# Shaping a helical minibinder against an integrating conjugative element protein

An arginine stands out from a target loop, beside a hydrophobic patch of leucine, isoleucine and valine side chains. The target is an integrating conjugative element protein from Gammaproteobacteria, and the binder, a 65-residue miniprotein, laid two helices across this site.

Target sequence: MRFRLIVLSALVASLSLSSGAEPVVIFDNGRTMRLPHQPQTLHVQTPVVANFDVQIEPLPVKTPSLSPGKVASRTIDRPYLDRPVFIVGADPLSIRWLRLHLAQLKQLNAIGLVVNVETQAQLRQLQNTAGGLAIHPLAGDAIAAQLALVHYPVLITSTRIEQ

Starting binder: QSRFFSEKDIRALLRLLRLIRRLLRRRERGDYNDDDLALFLFLLRLAYDFYRDMRREARRARRRQ

Backbone model:
């Protein structure tokens, strides 16, 4: 028991130290913003650059281990989950579910993951349906494995997985 | 280094780490917001849990040999 706690604590401590040190390095490091950014920033401020930064992964995004379907509600224990997460695809079930639960998702300030989406038009439809909620396209196979999920749409809170 | 880590598990973990790195780049560019932080923490915890489970599997496989 004590051995497992030591390993977990060391990992958390490493992440904390990185977070604390990073801002200082950015401001004081001689390899800073002076060389690569001054001349090119003035010319590279096109709308194209801004658009690619919104998407974490390029389209298409595919998650073979997840598909549209029913999800039974269950209790979980993930106290480290600061904000609820919802998972959708570009299918009609996901779009209908998102519309139906939009008020709840906004009240929870949930963040969205689109785990199967092929085109920019499909992603824009989901973003429009989400009415300002953050939606990020990303492959969800690791999420599915860790949460024992096979279907979406689904809402994940620190205490529940529910459709 | 574990010789029992599957190629599939390594690829999944590397994909999670790439996503985390992309979020850090958005923060460095000043495009940071609270949604990016929440997603970062979610992905970071997920990567830790995935790595921990990989280590457990590798340890079990060694004991059987």
């Amino acid at each position: 028991m004590r051995f497992r706690l030591i390993v977990l604590s060391a990992l958390v401590a490493s992440l904390s130290l990185s977070s604390g040190a990073e801002p200082v390095v950015i401001f004081d490091n001689g390899r800073t913003m002076r060389l690569p950014h001054q001349p090119q920033t003035l010319h590279v401020q096109t709308p194209v650059v801004a658009n690619f930064d919104v998407q974490i992964e390029p389209l298409p995004v595919k998650t073979p281990s997840l598909s549209p379907g029913k999800v039974a509600s269950r209790t979980i224990d993930r106290p480290y989950l600061d904000r609820p997460v919802f998972i959708v695809g570009a299918d009609p079930l996901s779009i209908r579910w998102l519309r139906l639960h939009l008020a709840q998702l906004k009240q929870l300030n949930a963040i969205g993951l689109v785990v199967n989406v092929e085109t920019q038009a499909q992603l824009r439809q989901l973003q429009n349906t989400a009415g300002g909620l953050a939606i990020h396209p990303l492959a969800g196979d690791a999420i599915a494995a860790q949460l024992a999920l096979v279907h979406y749409p689904v809402l994940i809170t620190s205490t529940r997985i529910e459709q | 280094q574990s010789r029992f880590f599957s190629e599939k598990d390594i690829r999944a973990l590397l994909r999670l780490l790439r996503l985390i790195r992309r979020l850090l780049r958005r923060r460095e560019r000043g495009d940071y917001n609270d949604d990016d932080l929440a997603l970062f923490l979610f992905l970071l915890r997920l990567a830790y849990d995935f790595y921990r489970d990989m280590r457990r599997e590798a340890r079990r496989a060694r004991r059987r040999q």

At the start, binder helix 1 lay along target I56, E57, L138 and A142, while helix 2 ran from that arginine, R83, past target I143 to Q146. Every structure and binding outcome here comes from computation rather than experiment. Each trial changed the best design so far, called the incumbent, and was compared with it.

## Trial 1: R26E+L39V

The R26E+L39V variant was predicted to bind less tightly than the incumbent. Binder R26, in helix 1, had hydrogen-bonded to the backbone of target D53 and V54, while L39, in helix 2, had rested against target I56, I111 and H136. The variant could not be placed reliably. Glutamate cannot donate those hydrogen bonds and valine has less reach than leucine, so either change could have been responsible. Neither was kept.

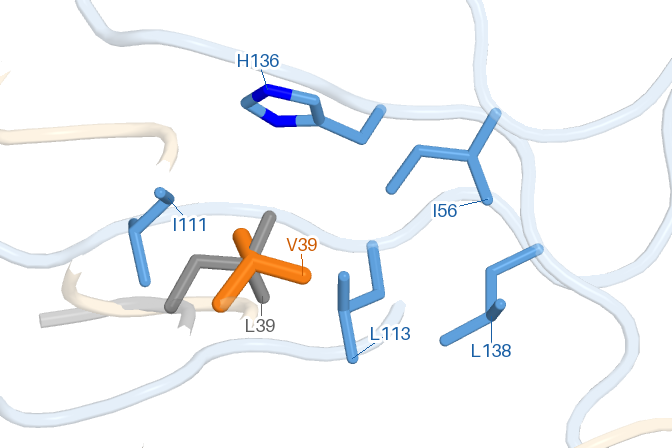
L39V near target I56, I111 and H136, with the old side chain gray, the new one orange and target residues blue. The close-ups each come from a single predicted structure, whose polar contacts are dashed; the discussion ignores those that don't recur across predictions.

## Trial 2: D35Y

Predicted affinity after D35Y was reduced. Binder D35, early in helix 2, had formed a salt bridge with target R83 and touched A134. With tyrosine, the model found no convincing arrangement, plausibly because a bulky neutral ring cannot replace a compact negative charge beside arginine. D35 stayed.

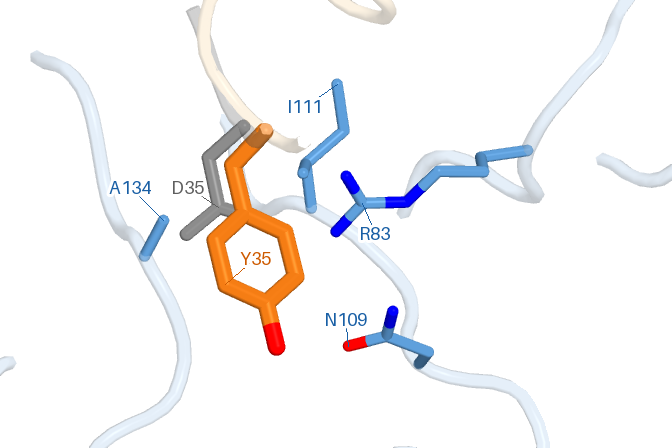
D35Y laid onto the earlier design's pose, near target R83, I111 and A134.

## Trial 3: L19I

For L19I, the computed verdict was strongly stabilizing for binding. At this helix 1 position, isoleucine met the same target residues as leucine: I56, E57 and L138. The binder shifted, however, bringing its A12 against target D141 and its L44 against target L11. Isoleucine branches closer to the backbone and may have seated the helix better, although the local contacts do not explain so large a gain. This variant became the incumbent.

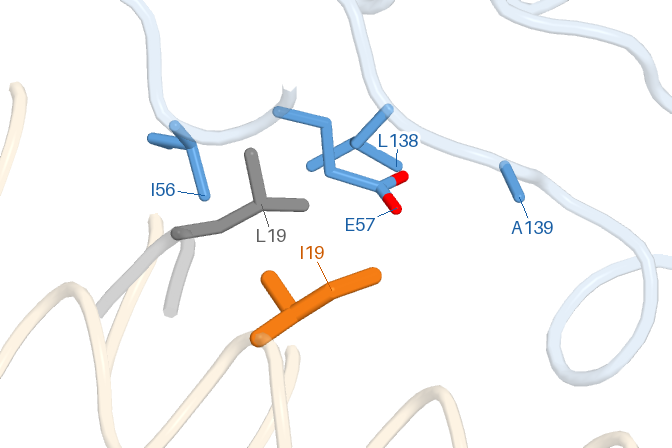
L19I beside target I56, E57, L138 and A139.

## Trial 4: D35M+A47Y

D35M+A47Y appeared to impair predicted binding severely. In helix 2, binder D35 had paired with target R83, whereas A47 had no consistent partner. No dependable binding mode emerged for the variant. Methionine removed the charge and tyrosine added bulk, but their effects could not be separated. Both were discarded.

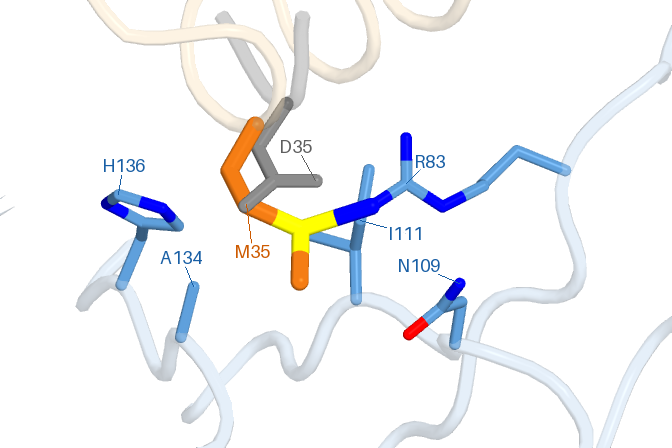
D35M near target R83, I111, A134 and H136.

## Trial 5: L17R

The L17R variant was expected to bind about as tightly as the incumbent. Leucine and arginine at this helix 1 position both merely grazed target L15, which may explain why such different chemistry was tolerated. The binder moved and its L44 left target L11, at no evident cost. L17 was retained.

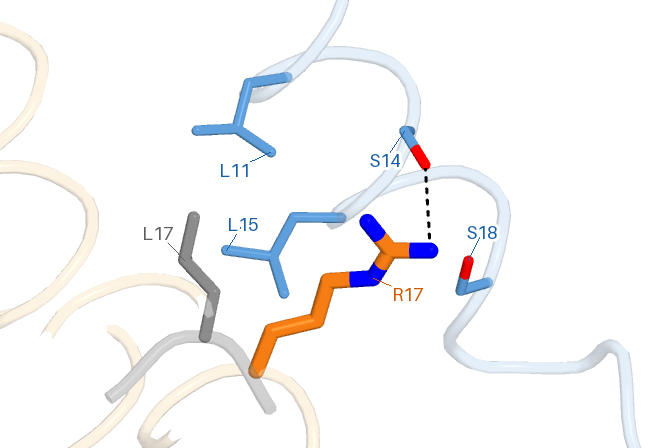
L17R near target L11, S14, L15 and S18.

## Trial 6: F50T

After F50T, modelled affinity fell. The ring of binder F50, in helix 2, had lain against target A142 and Q146, which threonine scarcely reached. As the binder shifted, its A12 lost target D141 and A142, and its L39 lost target L138. New contacts from binder R26 to the target V54 backbone and from binder L43 to target L138 apparently did not compensate. Threonine was probably too short, and it was not kept.

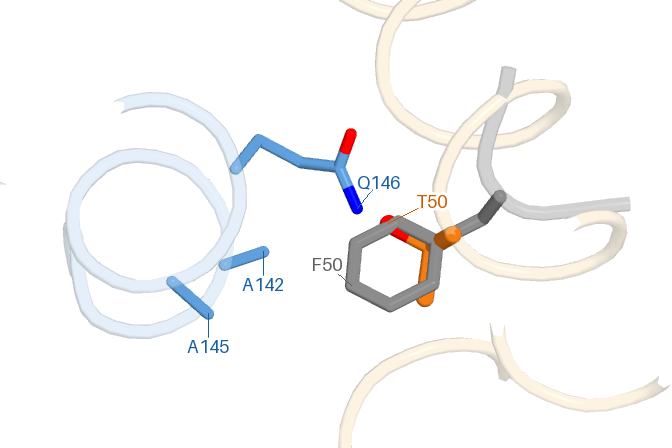
F50T beside target A142, A145 and Q146.

## Trial 7: D35W

The prediction for D35W was a large destabilization of binding. Binder D35 had supplied the salt bridge to target R83, and with tryptophan the binder's placement became uncertain. As with tyrosine, lost charge, added bulk or both could account for the result. The incumbent stood.

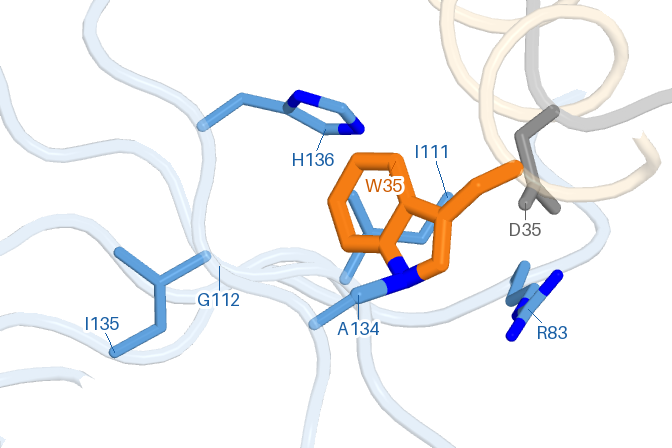
D35W near target R83, I111, A134 and H136.

## Trial 8: D35E+F42Y

In the model, D35E+F42Y appeared to weaken binding greatly. Binder D35 had faced target R83, and F42, midway along helix 2, had nestled among target L81, V85 and I143. The variant gave no trustworthy structure of the complex. Glutamate keeps the charge but carries it farther out, while tyrosine brings a hydroxyl to a hydrophobic site. Either seemingly conservative change might have spoiled the fit, and both were dropped.

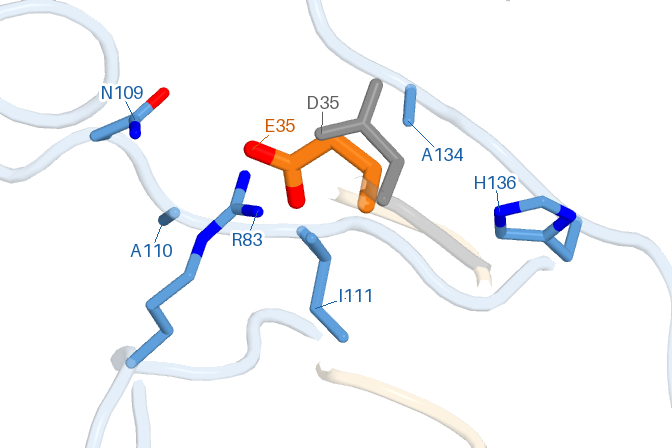
D35E laid onto the earlier design's pose, near target R83, I111 and A134.

## Trial 9: D31Q

The complex with the D31Q variant was predicted to be about as tight as the incumbent's. Binder position 31 lies in the loop between the helices, and neither residue held a lasting contact with the target. Although the pose shifted, the charge there seemed to matter little. D31 remained.

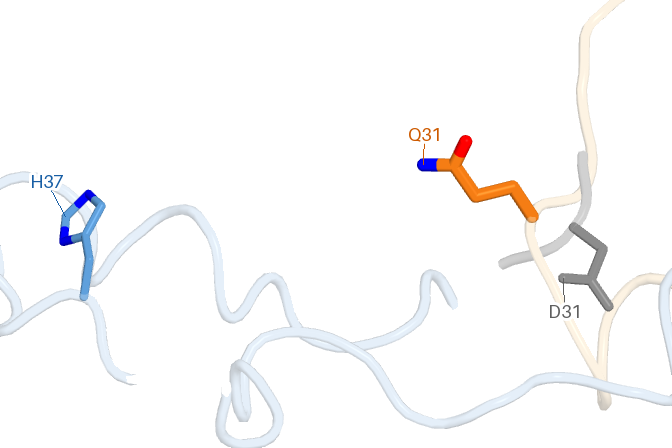
D31Q shown with target H37.

## Trial 10: F50R

Computed affinity after F50R improved. Binder F50 had contacted target A142 and Q146; arginine lay against A145 and Q146, with a backbone hydrogen bond to Q146. In the shifted pose, binder R18 formed a salt bridge with target E57, R26 hydrogen-bonded to the target V54 backbone, and binder L17 replaced L44 against target L11.

Arginine's long hydrocarbon stem can pack against a surface. Taken with the threonine result, this suggested that reach mattered more here than an aromatic ring, though the distant gains may also have helped. F50R joined L19I in the incumbent.

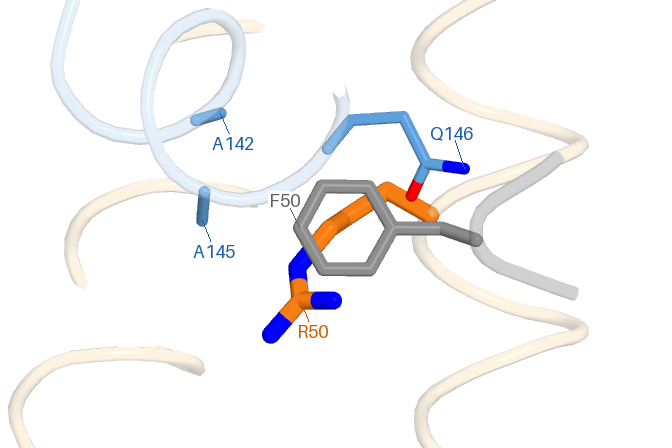
F50R beside target A142, A145 and Q146.

## Trial 11: R18F

For R18F, the modelled verdict was strongly destabilizing for binding. Binder R18, in helix 1, had paired with target E57, whereas phenylalanine found no steady partner. Binder R15 also lost target A139 and R50 lost target A145, although A38 gained target I111. Removing a positive charge near E57 may have unsettled the wider interface. R18 was retained.

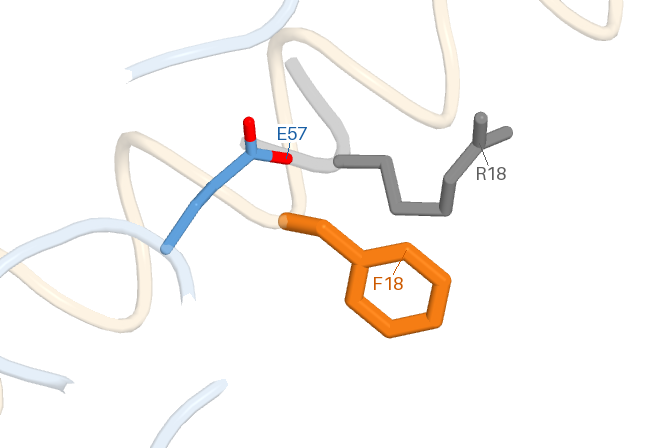
R18F shown with target E57.

## Trial 12: L16K

L16K appeared to impair computed binding sharply. Binder L16, in helix 1, had covered target A142, and the lysine variant could not be positioned with confidence. Burying a charge against alanine's methyl group would sacrifice favorable interactions with water, a likely reason for the loss. The change was rejected.

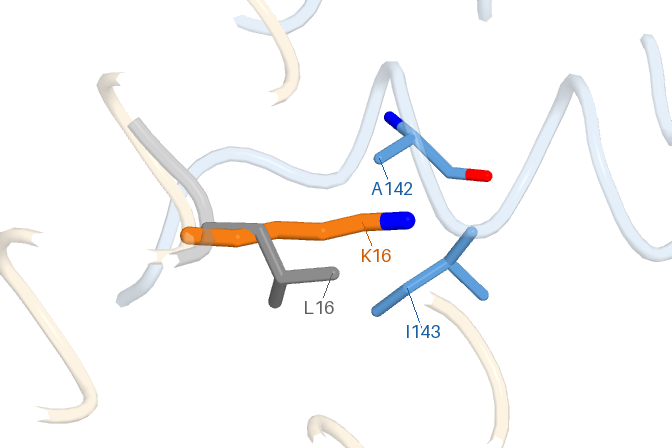
L16K laid onto the earlier design's pose, near target A142 and I143.

## Trial 13: S2N+R50T

The S2N+R50T variant was predicted to bind far less tightly than the incumbent. Binder position 2, in the N-terminal loop, had no persistent target contact before or after. R50 had engaged target A145 and Q146, but threonine only brushed A142 and Q146. Binder A12 and L17 lost packing as A38 and L43 gained some. The earlier F50T result made the short threonine the likelier cause, though this trial did not isolate it. Neither change was carried forward.

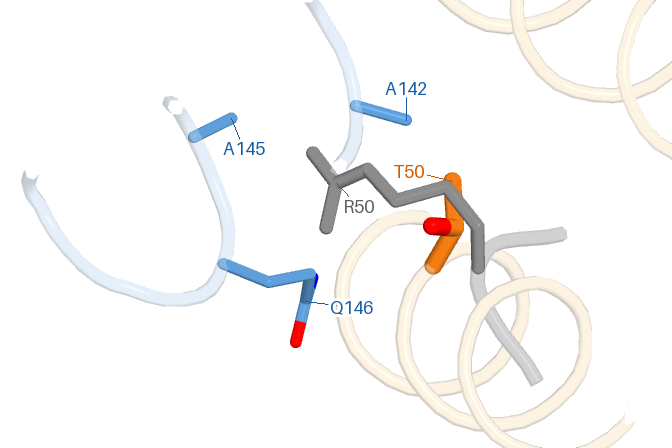
R50T beside target A142, A145 and Q146.

## Trial 14: A12F

Expected affinity after A12F was greatly reduced. Binder A12, in helix 1, had fitted against target D141 and A142; phenylalanine kept only A142. Binder R15 lost target A139 and L16 lost target A142, while R22 gained target V54 and L43 gained target L138. The ring probably propped this end of the helix away from a surface where a methyl group had fitted. A12 stayed.

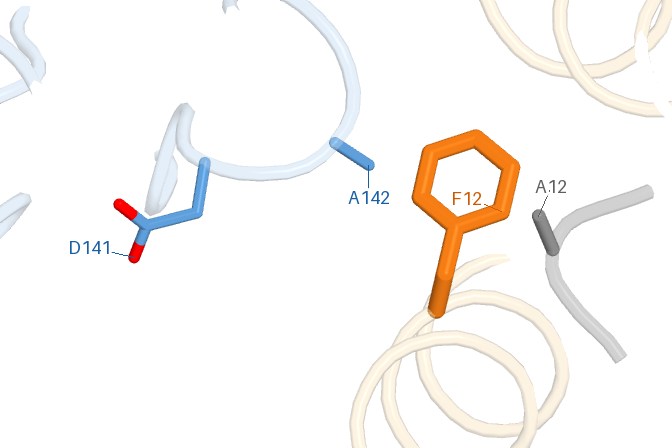
A12F beside target D141 and A142.

## Trial 15: L46I+Y51F

L46I+Y51F was computed to stabilize binding. In helix 2, binder L46 had touched target A142, I143 and Q146, and isoleucine exchanged A142 for the larger hydrophobic L147. Binder Y51 had skimmed target L8 and L11, while F51 made no regular contact.

Better packing at position 46 was a plausible explanation, but neither change was tested alone. As the pose shifted, binder L17 left target L15 and R18 lost its salt bridge to target E57, so that bridge seemed dispensable in this setting. Both changes entered the incumbent.

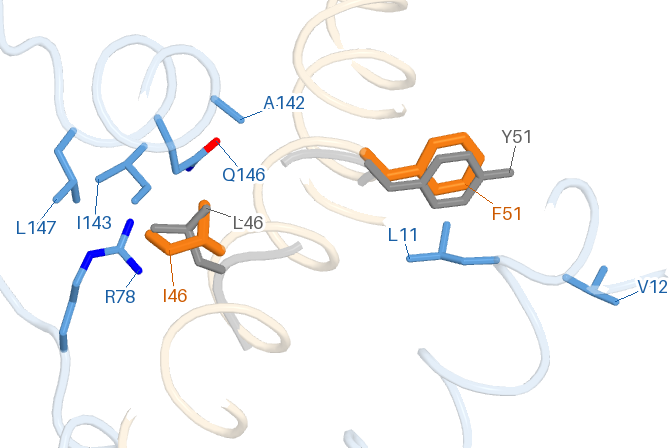
L46I+Y51F with target residues including L11, A142, I143, Q146 and L147.

## Trial 16: L41W

L41W appeared to have little effect on predicted binding. Binder L41, in helix 2, had no stable target contact, and tryptophan made only a glancing one with target L8. The binder shifted and its L39 lost target I111. The ring seemed to have room but little to grip, and it was not adopted.

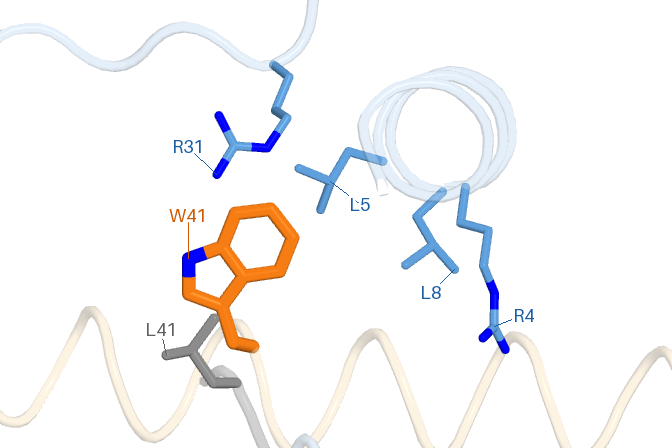
L41W near target R4, L5, L8 and R31.

## The resulting design and what the target wants

The best design combined L19I+L46I+F50R+Y51F and was predicted to bind far better than the start, with a confidently modelled interface.

Final binder: QSRFFSEKDIRALLRLLRIIRRLLRRRERGDYNDDDLALFLFLLRIAYDRFRDMRREARRARRRQ

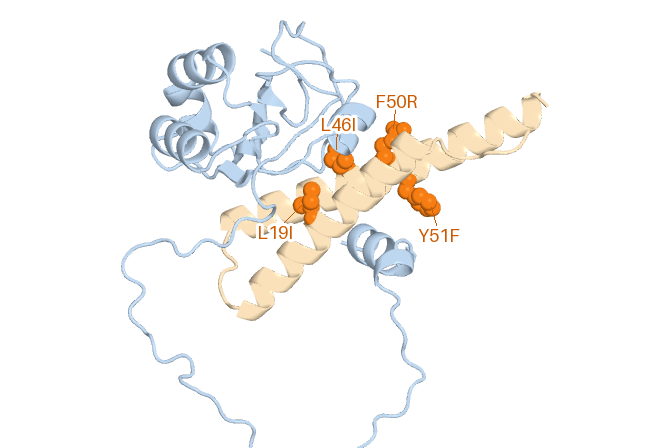
The whole final complex, with the target pale blue, the binder pale orange and side chains that differ from the start as orange spheres.

On binder helix 1, the predictions favored a small residue at 12 against target D141 and A142, a hydrophobic one at 16 over target A142, and isoleucine at 19 against target I56, E57 and L138. Arginines accompanied this packing: in the final model, binder R15 and R22 paired with target E57, and R26 bonded to the target V54 backbone. Arginine was also much preferred to phenylalanine at 18, even though its salt bridge did not persist.

On binder helix 2, they favored aspartate at 35 opposite target R83, and a long side chain at 50 beside target Q146, with arginine ahead of phenylalanine and threonine behind both. Binder L39, F42 and I46 covered the hydrophobic surface between them, although changes at those positions were tested only in pairs, and I46 was favored together with F51.

The predictions argued against bulk at binder position 12, lysine at 16, aromatic rings at 18 or 35, and a short side chain at 50. The changes tried at peripheral positions 17, 31 and 41 made little difference. Overall, the models favored closely fitted hydrophobic side chains at the center and complementary charges around the rim.